The target is a PadR family transcriptional regulator from Micrococcales.

Target sequence: MVLGFLPLALRGIGSLRVHIDKDLVAASATPLVLGILADGDLHGYAILKRVGELSQGRMQWTDGMLYPLLHRLERNGWVCAEWGVSDAGRKRKHYALTASGREALVQRQAQWDVVADALRQVWNTLQAPGTAGAWA

Starting binder: MSDFEDEDELEFALKQWSEGKKYFERLFERFGPNEDVEELIEYAERAFKRIKRDRDGDNLEESAEILFDDLEEFYDLVEEVYPDEFDELEQ

The predicted pose of the binder on its target:
């Protein structure tokens, strides 16, 4: 993970919580939701809780982020939803990954692997002994 | 298991309502008042008050789920009423 790249000078702040910038949250939102639903059908509240669990609270999504995304994924044909009735008699929408959504997830995983590998290569060179001398 | 689990659920629900309320406010700023949206905000406000009253109650998780069911219905209504604008508010 990214923690392995922290310089020695930053170890003293290792207890600092890392907040994820809005741009990174937005960029990862689709593959994250598709990946969550690949593991099983869920209603919206459960998806929100799962995002929080996976990030240990560092990615705190809101309903205003999630529900428009889910509606967009439905329009794309990547997610399907059905209104049902909960045991308490309330309307509840359940979301499921479609075959097209599973294909989209595979494509997004491949793209993120490329990005992640490129970033790791660059960050590994920042630990090279000669790098600091080149900045004069 | 403990009141800490119930309080964590309450904090999560209160945060989601707070963020949804900001979304409602942006909707009103952009498009002006709408009777259907105002009615749904009243539903959400009642759910929020229920959660605050049930802070120490045994049914906190159920109250939070009801709030999220109401919010989900709200976002479906907004998409139905303002389909193009809904995408613009997606942030």
């Amino acid at each position: 993970m990214v923690l392995g790249f922290l310089p020695l000078a930053l170890r003293g702040i290792g207890s600092l919580r890392v907040h994820i910038d809005k741009d990174l949250v937005a960029a990862s939102a689709t593959p994250l939701v598709l990946g969550i639903l690949a593991d099983g059908d869920l209603h919206g509240y459960a998806i929100l809780k799962r995002v929080g669990e996976l990030s240990q609270g560092r990615m705190q999504w809101t309903d205003g982020m999630l529900y428009p995304l889910l509606h967009r994924l439905e329009r794309n044909g990547w997610v399907c939803a059905e209104w049902g009735v909960s045991d308490a008699g309330r309307k509840r929408k359940h979301y499921a990954l479609t075959a097209s959504g599973r294909e989209a997830l595979v494509q997004r995983q491949a793209q993120w692997d490329v990005v992640a590998d490129a970033l790791r290569q660059v960050w590994n060179t920042l630990q090279a002994p000669g790098t600091a001398g080149a900045w004069a | 298991m403990s009141d800490f689990e119930d309080e964590d659920e309450l904090e999560f629900a209160l945060k989601q309502w707070s963020e949804g309320k900001k979304y409602f406010e942006r909707l009103f700023e952009r498009f002006g008042p709408n009777e259907d949206v105002e009615e749904l905000i009243e539903y959400a406000e009642r759910a929020f008050k229920r959660i605050k009253r049930d802070r120490d109650g045994d049914n906190l998780e159920e109250s939070a789920e009801i709030l999220f069911d109401d919010l989900e219905e709200f976002y479906d209504l907004v998409e139905e009423v303002y389909p193009d604008e809904f995408d613009e508010l997606e942030q």

All structures here are computed, and every change in binding reflects a model's prediction for that variant rather than a measurement.

Does G20R/L89F help or harm the binder's predicted binding?

Prediction: It helps. In helix 1, G20 only grazes the target's D63, whereas R20 forms a salt bridge with it. In helix 4, L89 has no lasting contact, but F89 rests against the target's G64 and P68, and the binder shifts. Either the charge pair or the broad ring could be responsible. Both edits enter the parent sequence, the best design so far, on which each new variant is built.

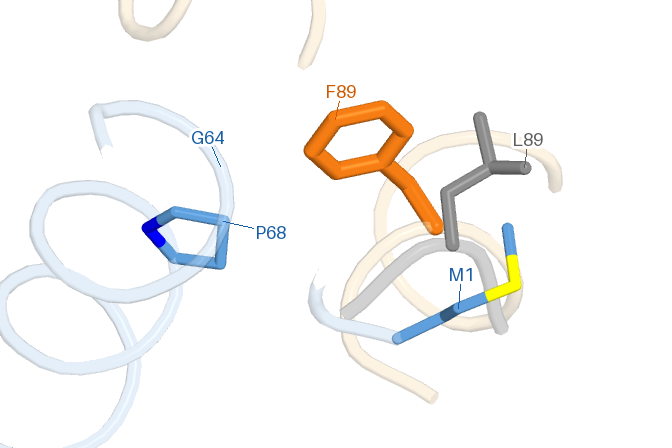
L89F beside the target's M1, G64 and P68, with the old side chain gray, the new one orange and target residues blue. Only one of the repeated predictions is pictured each time, with dashes for its possible hydrogen bonds; only those that persist from model to model count as bonds in the text.

If K15W/Y75E were the only difference from the parent sequence, would predicted binding stay the same?

Prediction: No, it would fall sharply, with no reliable placement of the binder. K15 in helix 1 has no stable contact, but Y75 in helix 3 lies across the target's D63, G64, Y67 and P68, hydrogen bonding to D63 and the G64 backbone. Trading that ring for a negative charge near D63 is the likelier cause. Neither edit is kept.

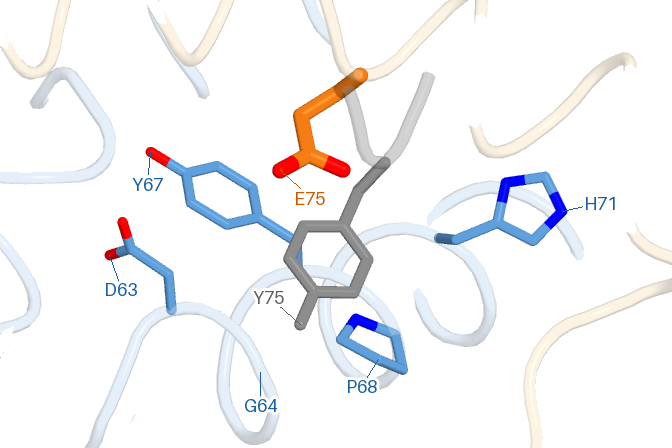
Y75E with the target's D63, G64, Y67, P68 and H71.

Is it correct that the F86E variant is expected to outperform the parent sequence?

Prediction: Incorrect; it underperforms and is dropped. F86 in helix 4 nestles against the target's P68 and H71. Glutamate holds neither, and the binder moves. This lone edit suggests that the patch suits a large nonpolar side chain.

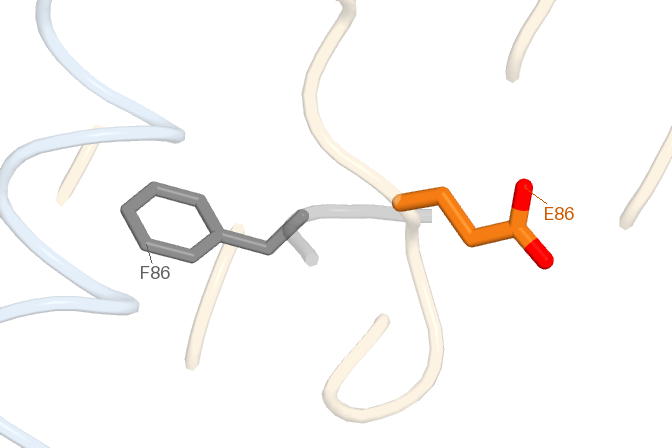
F86E, with the old binder laid onto the new pose and no target residue near enough to draw.

Is I66E a gain-of-affinity edit in the model?

Prediction: Yes, affinity improves. I66 in helix 3 leans on the target's R90, and glutamate preserves that contact while adding a salt bridge. The binder's E65 also settles against the target's R92, although its E73 loses a bridge to K91. Matching the arginine's charge probably explains the gain, and I66E joins the parent sequence.

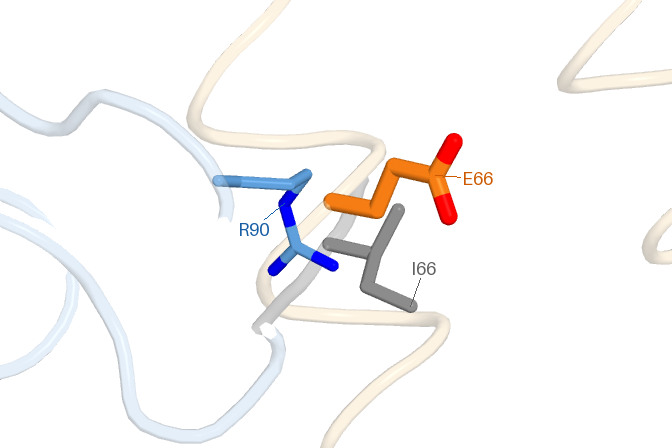
I66E next to the target's R90.

Does F12V/E79S push the computed affinity up or down?

Prediction: Down. F12 in helix 1 brushes the target's W61 and T62, a contact the smaller valine loses. E79 in helix 3 hydrogen bonds to the target's H71 and forms a salt bridge with R75, while serine merely touches H71. The binder shifts, with its F68 leaving the target's Y67 and its Y75 leaving P68. Either shortening could be to blame, and both are discarded.

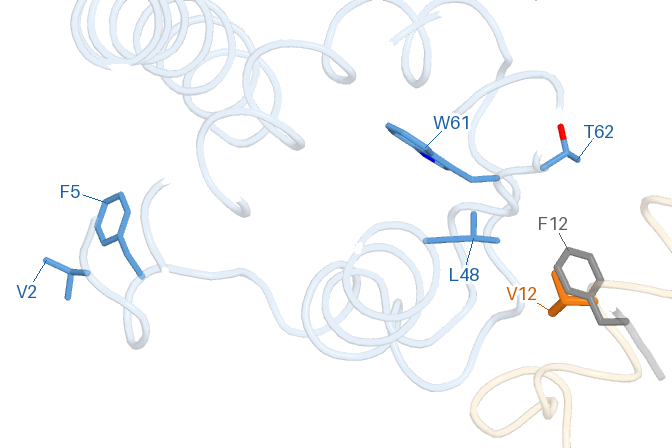
F12V among the target's V2, F5, L48, W61 and T62.

Would you expect Y75R/D87N to help or harm binding?

Prediction: It harms binding greatly, leaving no dependable pose. D87 in helix 4 only skims the target's R75, so the loss of the binder's Y75 seems more important. Arginine could in principle pair with the target's D63, but may be a poor substitute for a ring lying over G64, Y67 and P68. The parent sequence stands.

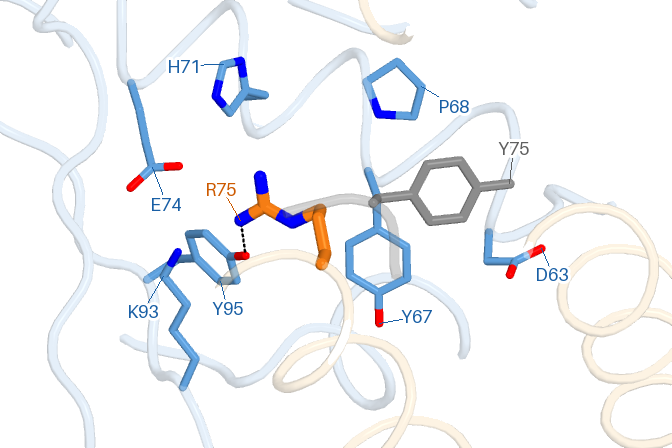
Y75R with nearby target residues, including D63, Y67, P68 and H71.

With D8M/L71R as the only difference, would modelled binding remain the same?

Prediction: No, it would drop steeply, and the model cannot settle on a complex. D8 in helix 1 makes no regular contact, while L71 in helix 3 sits against the target's D63. A long, charged arginine may not fit the leucine's space even with an acid nearby, but there is no structure to confirm this. Both edits are set aside.

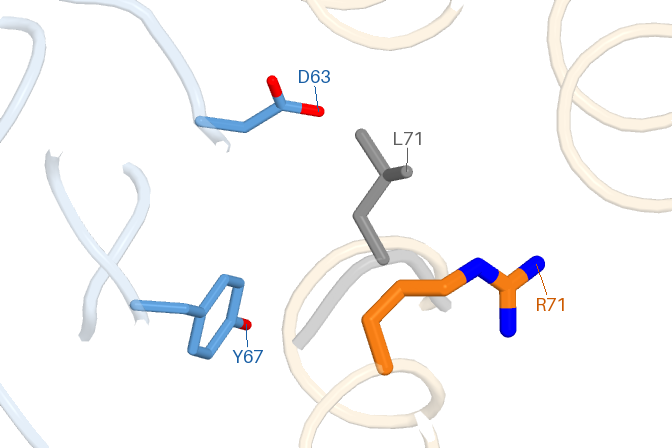
L71R near the target's D63 and Y67.

Is it fair to say that E66W/D69W beats the parent sequence in predicted binding?

Prediction: No; it falls far short and is not retained. These helix 3 acids form salt bridges, E66 with the target's R90 and D69 with R90 and R92. W66 finds no lasting partner, and W69 lies against R90 and K91 with no charge to offer. The binder moves, and its E65 loses the bridge to R92 as well. Bulk apparently cannot replace charge pairing here.

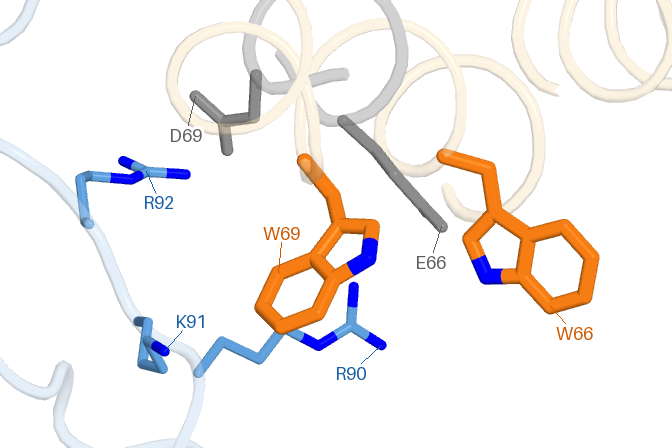
E66W and D69W beside the target's R90, K91 and R92.

Does E65Q/E72R bring a gain in computed affinity?

Prediction: No, it reduces affinity severely, and no credible pose emerges. In helix 3, E65 touches the target's H43 and Y45 and pairs with R92. E72 fits among the target's Y67, K93 and Y95, hydrogen bonding to Y95. Neutralizing one acid and reversing the other plausibly works against this positively charged surface. Neither edit carries forward.

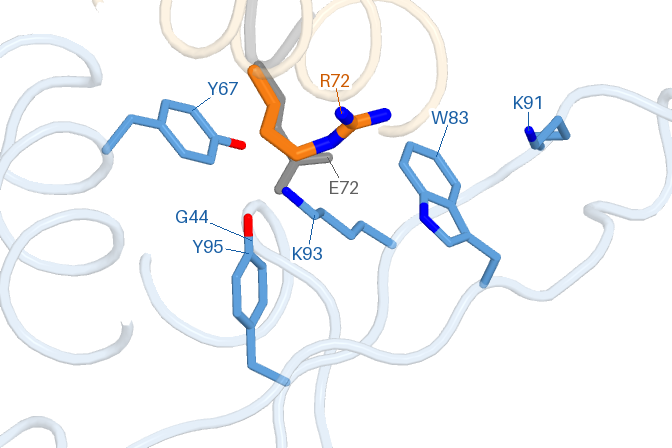
E72R with surrounding target residues, including Y67, K91, K93 and Y95.

In your opinion, does E61D/E79Q move predicted affinity up or down?

Prediction: Down, by a lot. Both sit in helix 3. E61 forms a salt bridge with the target's K49, which the shorter aspartate seems unable to reach. Q79 still touches the target's H71 but gives up the hydrogen bond to it and the bridge to R75. The binder's E66 also loses its bridge to R90. Even conservative edits can undo charge pairs, and these are dropped.

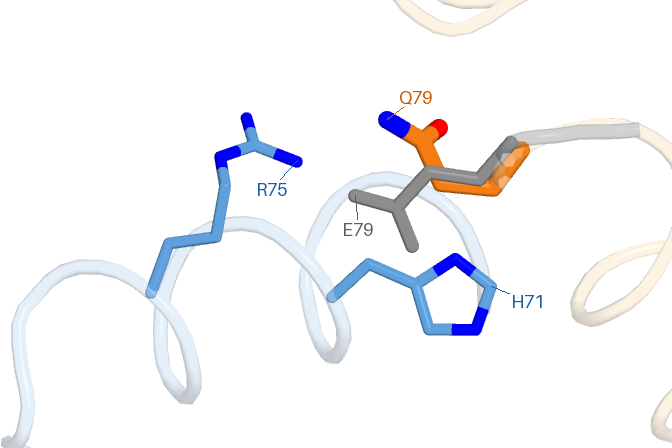
E79Q facing the target's H71 and R75.

Is E9Y/Y43K expected to help or harm binding?

Prediction: It helps. E9 in helix 1 hydrogen bonds to the target's Y45 and pairs with K49. Tyrosine instead spreads over Y45, L48 and K49, while the binder's D6 takes up a salt bridge with K49. Position 43 in helix 2 has no stable contact before or after. Wider packing with the charge pair replaced is a plausible explanation, though E9Y is not tested alone. Both edits enter the parent sequence.

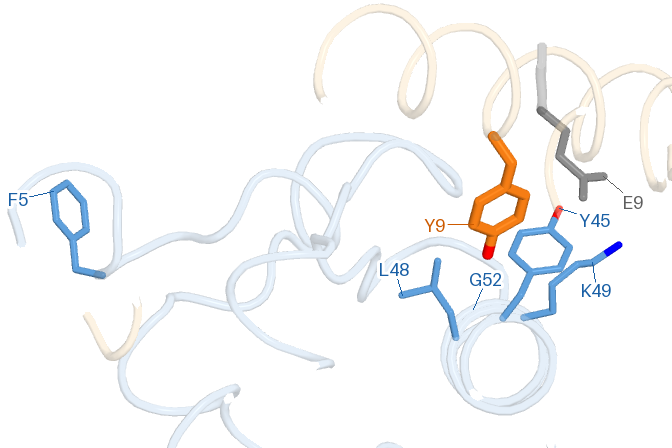
E9Y with the target's F5, Y45, L48, K49 and G52.

If only R55K/Y75F set a variant apart from the parent sequence, would computed binding be unchanged?

Prediction: No, it would increase. F75 gives up tyrosine's hydrogen bonds but still covers the target's D63, G64, Y67 and P68. Position 55 in helix 2 remains without a steady partner, and the binder's D6 gains a hydrogen bond to the target's Y45. The contacts do not clearly explain the gain, but they suggest that the ring matters more than its hydroxyl. Both edits are carried forward.

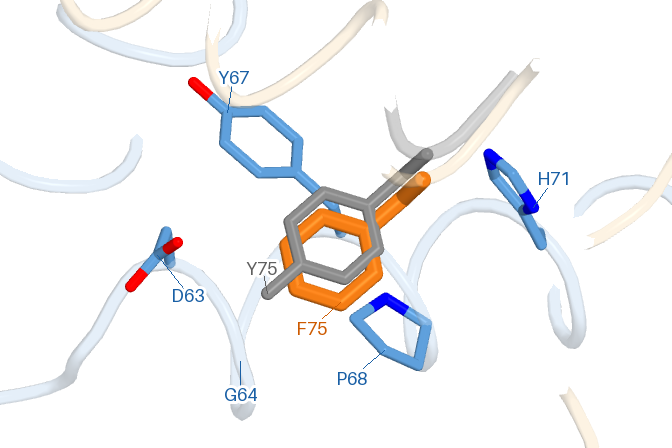
Y75F against the target's D63, G64, Y67, P68 and H71.

Is it correct that Q16S/E79F is modelled to outperform the parent sequence?

Prediction: Incorrect; it underperforms. In helix 1, S16 retains glutamine's hydrogen bond to the target's D63 but not its packing. F79 touches the target's P68 and H71 at the expense of glutamate's hydrogen bond and salt bridge. As the binder shifts, its F86 leaves P68 and its E90 loses a bridge to R75. The new contacts apparently do not compensate, and the variant is dropped.

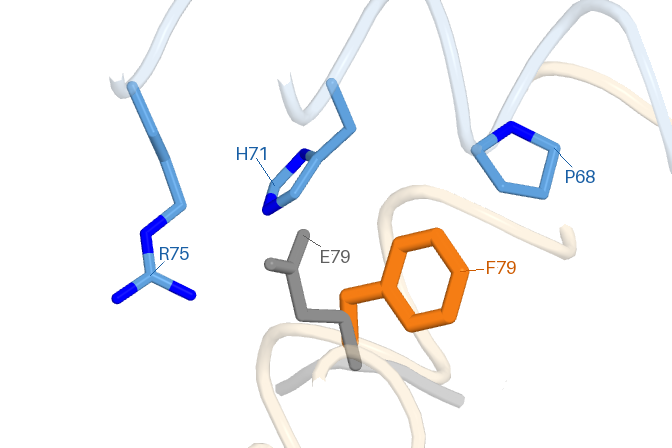
E79F, from Q16S/E79F, with the target's P68, H71 and R75.

Does E79F/E90N give a predicted gain in affinity?

Prediction: No, it reduces affinity. F79 again meets the target's P68 and H71. In helix 4, N90 exchanges glutamate's salt bridge with the target's R75 for a hydrogen bond to R72. Neither position now balances R75, which may explain the decline. The pose also changes, pulling the binder's D6 from the target's Y45 and K49. Neither edit is kept.

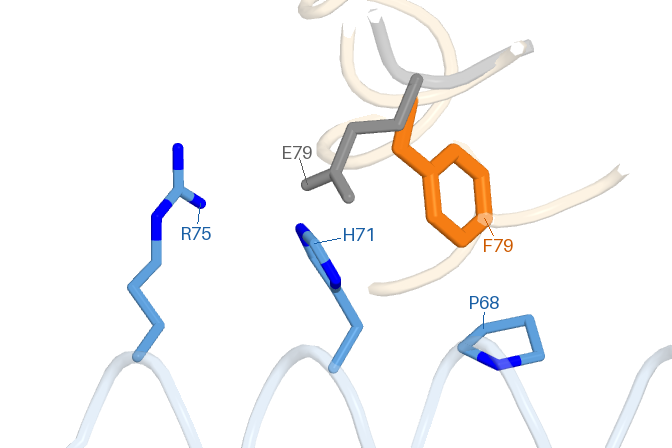
E79F, from E79F/E90N, near the target's P68, H71 and R75.

Which way would you expect E79F/F86E to push affinity?

Prediction: Down, and steeply. The pair effectively swaps an acid and a ring. F79 reaches the target's Y67, P68 and H71 but cannot pair with R75, while E86 hardly reaches P68. The binder shifts, and its D6 and Y9 lose contacts. Each chemistry seems to be needed in its own place, and the parent sequence stands.

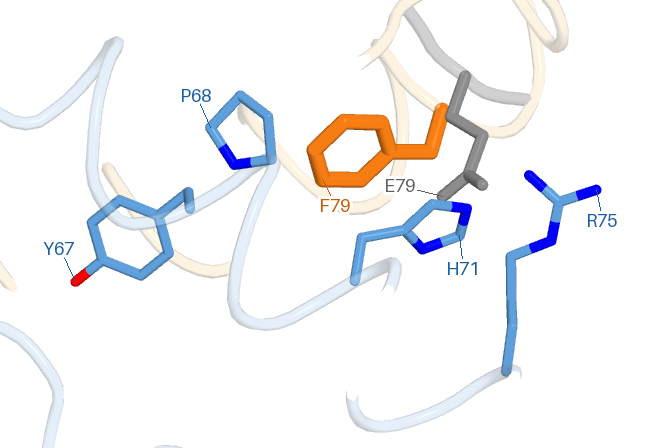
E79F, from E79F/F86E, with the target's Y67, P68, H71 and R75.

Does E61D/F86E help or harm modelled binding?

Prediction: It harms binding badly and is discarded. D61 loses the bridge to the target's K49, and E86 abandons P68 and H71. In the altered pose, the binder's Q16 also leaves the target's D63. The drop exceeds that from F86E alone, hinting that reach at position 61 matters, though the parent sequence has changed since then.

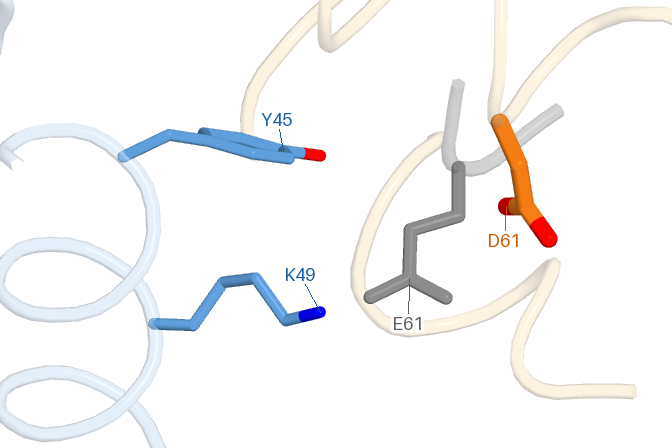
E61D near the target's Y45 and K49.

Would predicted binding hold steady if D3P/E79D were the only difference?

Prediction: No, it would decrease greatly. D3, in the binder's opening loop, touches the target's Q56, whereas proline only grazes E53. D79 keeps the salt bridge with the target's R75 but loses the hydrogen bond to H71. The binder shifts, separating its Q16 from the target's D63 and its F75 from P68. A shorter acid or a stiffer loop could be the cause, and neither is retained.

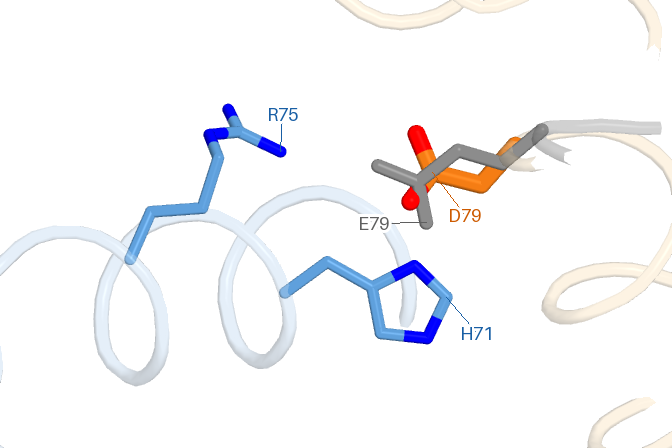
E79D beside the target's H71 and R75.

Is it correct to expect Y9R/E72D to bind better than the parent sequence?

Prediction: Incorrect; it does far worse and is dropped. R9 hydrogen bonds to the target's Y45 but loses L48 and brings a positive charge beside K49. D72 keeps glutamate's contacts with the target's Y67 and Y95 and adds K93. The binder moves, its D6 loses the bridge to K49, and its R50 approaches the like-charged R90 of the target. Repulsion may contribute, though the two edits cannot be separated.

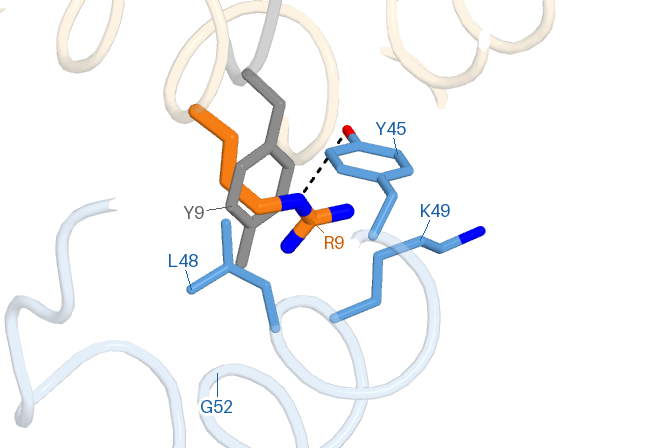
Y9R with the target's Y45, L48, K49 and G52.

The best design overall is the R55K/Y75F variant, which also carries E9Y, G20R, Y43K, I66E and L89F. It is predicted to bind far better than the starting binder, with a confidently modelled interface.

Final binder: MSDFEDEDYLEFALKQWSERKKYFERLFERFGPNEDVEELIEKAERAFKRIKRDKDGDNLEESAEELFDDLEEFFDLVEEVYPDEFDEFEQ

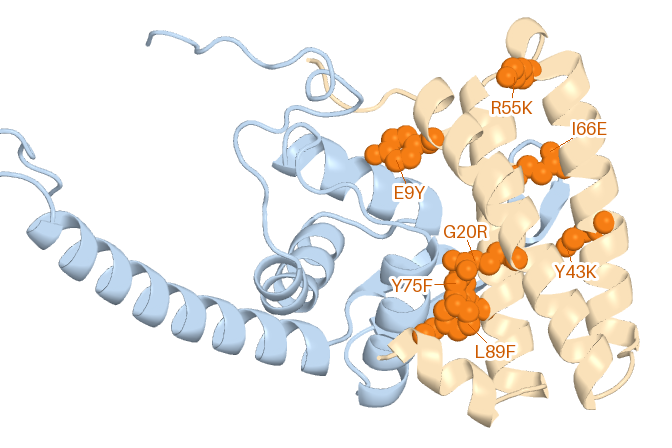
The final complex, with the target pale blue, the binder pale orange and side chains that differ from the start shown as orange spheres.

The predictions favor an acidic helix 3 as the center of the interface. The binder's E65, E66, D69 and D70 face the target's R90 and R92, while its E72 and D76 meet the target's Y95 and K93, respectively. Full-length glutamate appears preferable at binder position 61, opposite the target's K49, and at 79, opposite H71 and R75.

They also favor aromatic rings on the target's less polar patches: binder Y9 and F68 against Y45 and L48, and binder F75, F86 and F89 around P68. Near the target's D63, the favored design has Q16, R20 and L71.

The predictions argue against charged side chains at binder positions 75 and 86, and against shortening, neutralizing or reversing the acids of helix 3, unless further variants show that a particular one can be spared. Only I66E and F86E are tested alone, so the other preferences are inferred from paired edits and modelled contacts.